Reading a nanobody interface, mutant by mutant

The surface this nanobody covers is made mostly of loops, edged by helices, and is rich in serines and charged side chains. It belongs to a thiamine phosphate synthase/TenI domain-containing protein from Paenibacillus. All structures and outcomes here are model predictions, not experimental results.

Target sequence: MKPEFELELHVISPSSSPSDWIPIFSTLWPYTTAVHIRDKISNVKEIEQFINTLILHHIPVSKIGLNRQEDLVYEYEPAILQIGMKELYQIESLKSSMTRRGITKTRIGVSVHSLQEAKQAEHLGADFLLYGHIYPSSSKPGAAPRGVVSLQRVCMEVHIPVIAIGGIKPTDIDELVNAGASGIAVISGVMNAADPLGAVQEYHQALCRYGPIK

Starting nanobody: QVQLVESGGGLVQAGGSLRLACIASGRTFIIETMAWFRQAPGKEREFVAAIDVDEGFTYYGESVKGRFTISRDNAKNTVYLQMNRLKPEDTAVYFCAAFDEDADNITRASEVQFWGQGTQVTVSS

Structure prediction before any mutation:
Amino acid sequence: MKPEFELELHVISPSSSPSDWIPIFSTLWPYTTAVHIRDKISNVKEIEQFINTLILHHIPVSKIGLNRQEDLVYEYEPAILQIGMKELYQIESLKSSMTRRGITKTRIGVSVHSLQEAKQAEHLGADFLLYGHIYPSSSKPGAAPRGVVSLQRVCMEVHIPVIAIGGIKPTDIDELVNAGASGIAVISGVMNAADPLGAVQEYHQALCRYGPIK
Amino acid sequence: QVQLVESGGGLVQAGGSLRLACIASGRTFIIETMAWFRQAPGKEREFVAAIDVDEGFTYYGESVKGRFTISRDNAKNTVYLQMNRLKPEDTAVYFCAAFDEDADNITRASEVQFWGQGTQVTVSS
């Protein structure tokens, strides 16, 4: 069975040590749909400097995602603005503002944790969903993953891409695609790997069994 | 919906060590980051350390870097703060804190979703 959408691979930064994760992004971004700056320690001026440094490392803005920094969207026109449920009712005004500024290529992703949130986000104009955690750290080894059953239900009920996040290994990808996921997002599985480039290549190769990456 | 209970505070001599614990209960699946803050008399709550629940990355305030270690026991929903080489300046009430995914900056006390009751740490010279 072929997926409804081209599959996506997202890699998300940790909040610490930009001197470490920025060079890693510069090596692995061609294998991804997007690399995301998700820094919960730095201020907006520091985040702007991180974006500028990525651009100096030849990462195109069309491969960069931002987390909740809507003013920087207007400056850089990145691939993705990622928001949570607390910003959900702002989607219409965000899209209107982007249109007035001639920004047409930035997708708004919404982080959701339930079927109800997923349907609400789709209804209010999300371009894709980030759904997790699929394999939370509190899960016991060998137990049936409740997150995959919930993911399947979400994917059946919404008609925008659903990107799975949380504890995903390359060996999980067939299960997630079969459940209806349109891609995956990874943090520590790539960013904390001994060889981040090799790690991202394993995820990429597993996804490519289903066609080219978006 | 989430309750945080600290333990392990007390009186210790300068140069000594102490280990704090914080047990989370209730709807713990919404917690993205657990942290410790501290408040000395007459001062604002200060960020000490944080740990991402699932991803395991740790973060430290500058005044404690190299002396304190934060860790988590995922099976017990418990976060620990190992405090070594304690100084009189570390004397404070230590609060366990939890953030959901909506926090923009985990070093800001104003963005904490859930607080514990606090445990006193006193370091004598």

Residues are numbered sequentially along each chain, not by an antibody scheme. Each mutant carries one mutation in the binder and is compared with the running best, initially the starting nanobody.

1. Q: Is the Y59H mutant predicted to bind the target worse? A: No, better. In CDR2, tyrosine rests against target S15, S16 and I41. The smaller histidine keeps S16 and I41, and new backbone hydrogen bonds link binder T58 to target S16 and binder E101 to target R38. Despite some losses in CDR3, the smaller ring may seat the binder better. Y59H is carried forward.

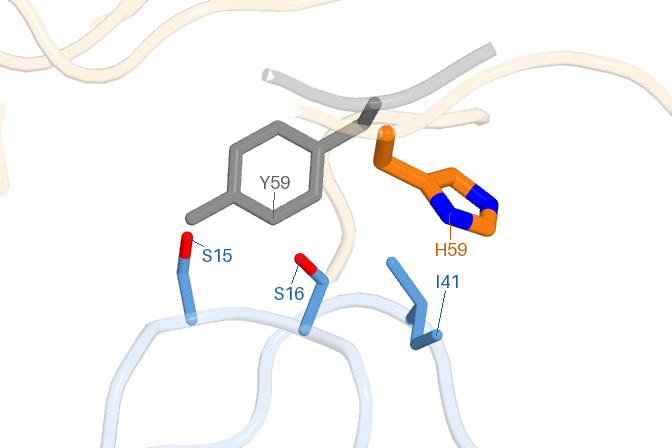
Y59H beside target S15, S16 and I41, with the old side chain gray, the new one orange and target residues blue. These views use one predicted model apiece and draw its polar contacts as dashes; the text follows the consensus of the predictions, so the two can differ.

2. Q: If you tried E101D, what outcome for binding would you anticipate? A: A predicted decline. This CDR3 glutamate hydrogen-bonds to target H113 and, through its backbone, to target R38 and K40. Aspartate keeps the H113 and K40 bonds but trades R38 for target R68 and sits less snugly against H113. The shorter side chain probably shifts the loop.

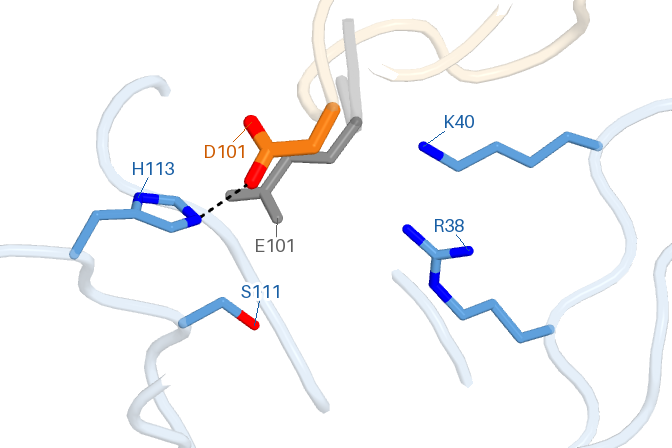
E101D with target R38, K40, S111 and H113.

3. Q: Where does E101K land relative to the running best? A: Far below it in predicted binding. Lysine still lies against target H113, but the hydrogen bond to it disappears, as does the backbone bond to target R38. A positive charge is probably unwelcome so near target R38 and K40.

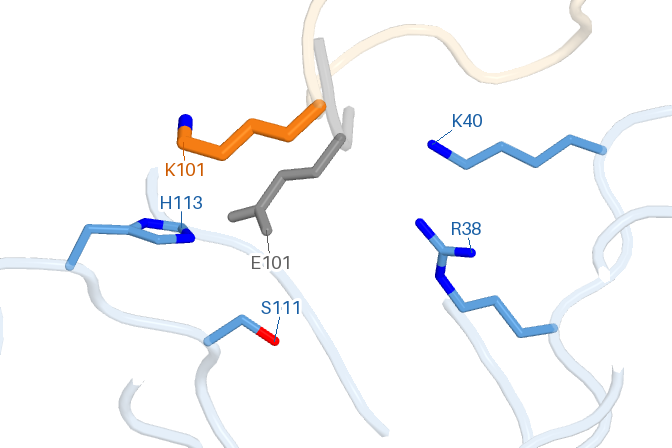
E101K with target R38, K40, S111 and H113.

4. Q: Would D104R be expected to raise or lower binding? A: Raise it, most likely. The CDR3 aspartate forms a salt bridge with target R68. Arginine instead lies along R68, hydrogen-bonds to its backbone and reaches target E70 and E87 to form salt bridges. These gains appear to outweigh having like charges close together. D104R joins the running best.

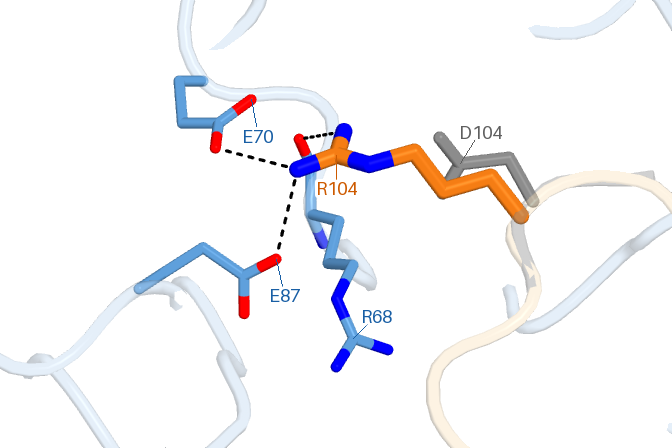
D104R with target R68, E70 and E87.

5. Q: With N105Y, is predicted binding tightened or loosened? A: Loosened a great deal, by the look of it. The CDR3 asparagine nestles against target I41, whereas tyrosine only grazes target K40, I41, S42 and Q69. Binder E101 also loses its backbone bond to target R38. The ring may be too bulky to settle here.

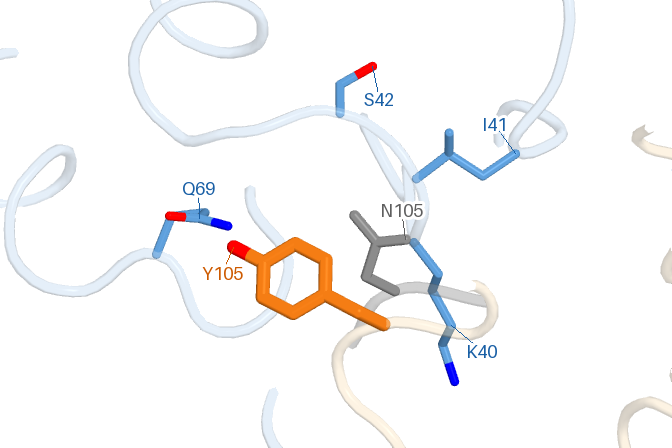
N105Y with target K40, I41, S42 and Q69.

6. Q: Does H59Y confer improved recognition of the target? A: No, predicted recognition worsens sharply. The restored tyrosine touches target S15 and S16 but gives up I41. Binder D52 loses its hydrogen bond to target S15, and binder F57 its contact with target M191. New bonds to target K40 seemingly fail to compensate, so histidine is favored with R104 present too.

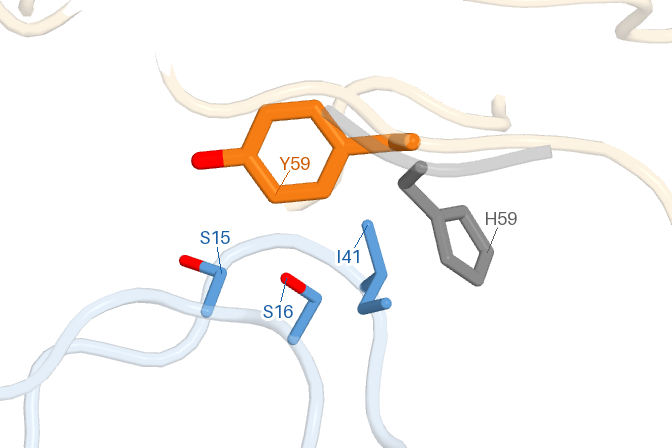
H59Y with target S15, S16 and I41.

7. Q: Is the D52N mutant expected to bind the target worse? A: Yes, worse. The CDR2 aspartate hydrogen-bonds to target S15, while asparagine finds no lasting partner. The two have similar shapes, so the likely difference is that a charged carboxylate accepts the serine's hydrogen bond more strongly.

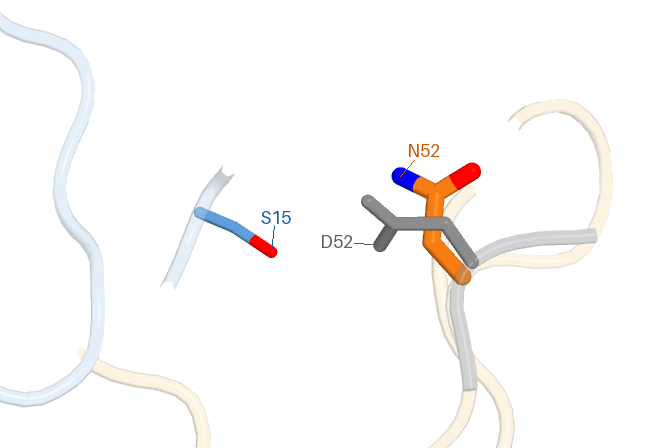
D52N with target S15.

8. Q: What outcome for binding would you anticipate from T58L? A: A predicted decline. This CDR2 position bonds to target S16 through its backbone, and leucine preserves that bond. Binder F57 next door loses contact with target M191, but the contacts at position 58 itself do not explain the result.

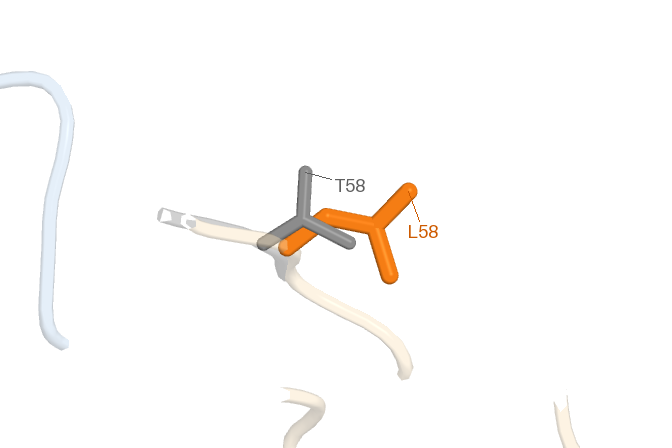
T58L, with no target residue close enough to be drawn.

9. Q: Where does F29D land relative to the running best? A: Above it in predicted binding. Neither phenylalanine nor aspartate at this CDR1 position touches the target consistently, and contacts elsewhere are unchanged, so they leave the gain unexplained. F29D is carried forward.

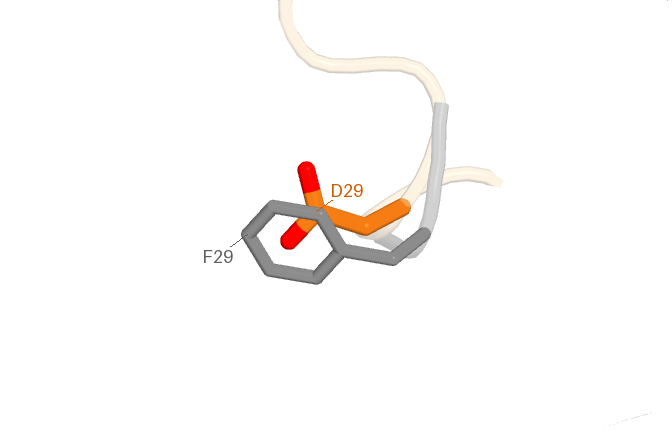
F29D, with no target residue close enough to be drawn.

10. Q: With R104 and D29 now in the binder, would E101D be expected to raise or lower binding? A: Lower it, most likely. Aspartate retains the hydrogen bonds to target K40, R68 and H113, but again loses the backbone bond to R38. Binder D102 also loses its salt bridge with target K86. Glutamate's extra length seems to matter in both settings.

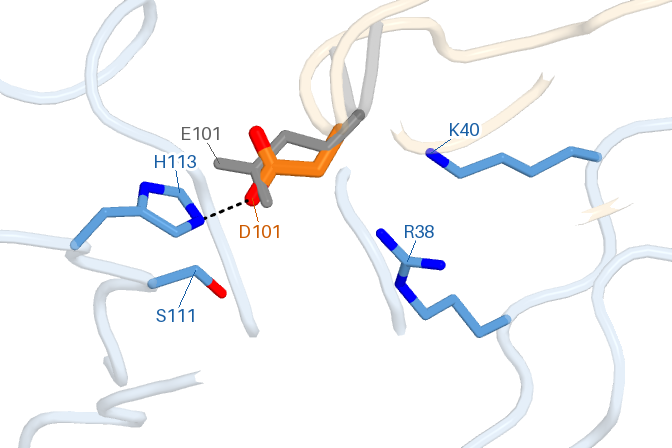
E101D with target R38, K40, S111 and H113.

11. Q: With N105D, is predicted binding tightened or loosened? A: Loosened, it appears. Asparagine now rests against target K40 and I41, and aspartate merely brushes them. Even with a lysine nearby, no salt bridge forms. A neutral amide may suit the spot beside hydrophobic I41 better than a charge does.

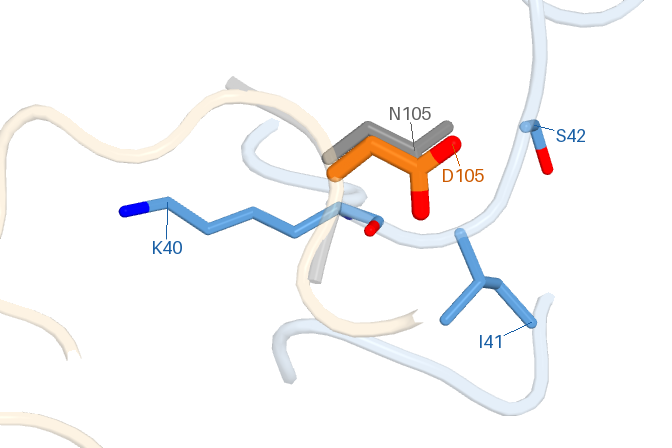
N105D with target K40, I41 and S42.

12. Q: Does N105Q confer improved recognition of the target? A: No, predicted recognition worsens. Glutamine reaches the backbone of target S42 for a hydrogen bond but abandons K40 and I41. Binder E101 and D102 lose their links to target R38 and K86, respectively. Taken with the tyrosine and aspartate mutants, this suggests that both size and neutrality matter here.

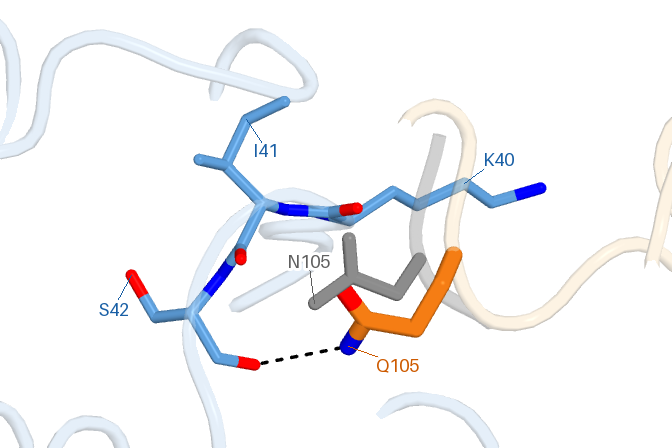
N105Q with target K40, I41 and S42.

13. Q: Is the R104N mutant predicted to bind the target worse? A: Yes, worse. Asparagine only skims target D39, K40 and R68, giving up the salt bridges with target E70 and E87 and the bond to the R68 backbone. Removing the like-charge pairing with R68 apparently cannot repay the loss of arginine's reach and charge.

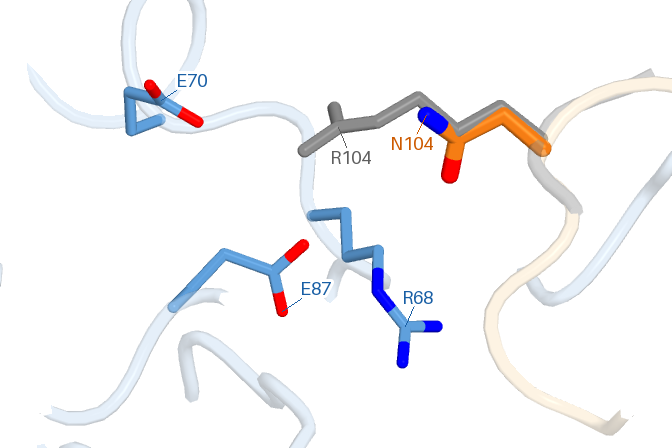
R104N with target R68, E70 and E87.

14. Q: If you tried T107S, what would you anticipate for binding? A: A predicted decline. The CDR3 threonine leans on target I41. Serine loses that contact and hardly reaches target K40, although binder N105 gains a hydrogen bond to the I41 backbone. Threonine's methyl group probably supplies a useful nonpolar contact.

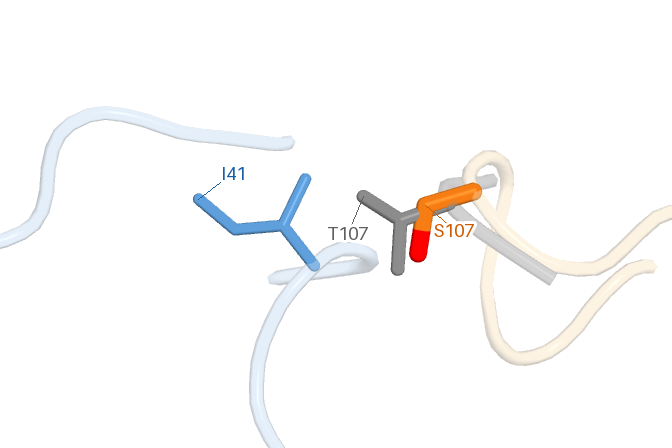
T107S with target I41.

15. Q: Where does E101N land relative to the running best? A: Far below it in predicted binding. Asparagine keeps the hydrogen bonds to target K40, R68 and H113 but, like aspartate and lysine, loses the one to R38. Binder T58 loses its bond to target S16, and binder D102 its salt bridge with target K86. The larger drop than with aspartate suggests that negative charge matters as well as length.

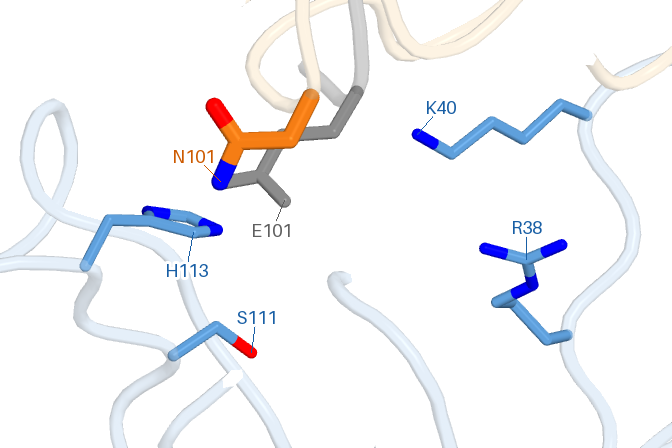
E101N with target R38, K40, S111 and H113.

16. Q: Would T107M be expected to raise or lower binding? A: Lower it, and by a lot. Methionine still touches target I41, but binder F57, T58 and E101 lose their links to target M191, S16 and R38, respectively. Its longer side chain may nudge the binder out of position, so touching I41 is apparently not enough.

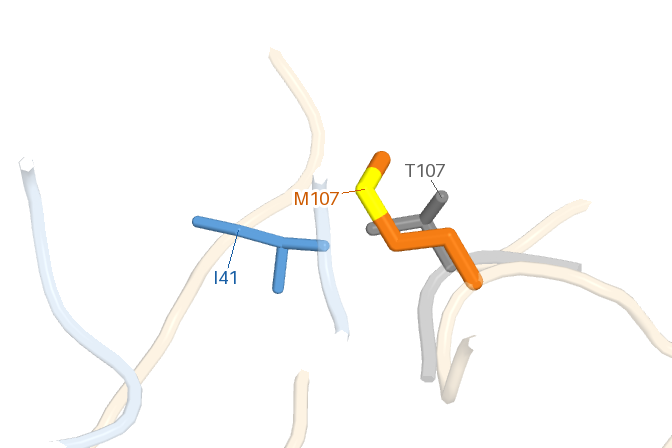
T107M with target I41.

The best design overall combines Y59H, D104R and F29D. It is predicted to bind far better than the starting nanobody, and its interface is modelled with confidence.

Final nanobody: QVQLVESGGGLVQAGGSLRLACIASGRTDIIETMAWFRQAPGKEREFVAAIDVDEGFTHYGESVKGRFTISRDNAKNTVYLQMNRLKPEDTAVYFCAAFDEDARNITRASEVQFWGQGTQVTVSS

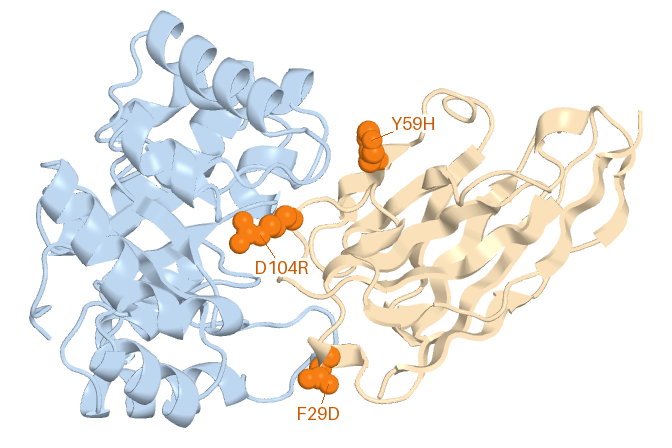
The whole final complex, with the target pale blue, the binder pale orange and the side chains of Y59H, D104R and F29D as orange spheres.

What does this target want from a binder? In CDR3, the predictions favor a long acidic side chain at 101, where glutamate bonds to target H113 and its backbone engages R38, K40 and R68. They favor arginine at 104 to reach target E70 and E87. Around target I41, they favor modest side chains: asparagine at 105, threonine at 107 and, from CDR2, histidine at 59. Aspartate is preferred at 52, near target S15. Threonine at 58 and aspartate at 29 are also favored, for unclear reasons.

Other binder positions carry the modelled interface but go untested. E32, D100 and D102 pair with the target's basic residues, D54 and E55 hydrogen-bond to target S137 and S188, respectively, F57 rests against target P14 and M191, and A103 and I106 make backbone bonds with target K40.

The predictions argue against shortening 101 or removing its negative charge, short side chains at 104, extra bulk at 59, 105 or 107, an acid at 105, and trimming 107 to serine.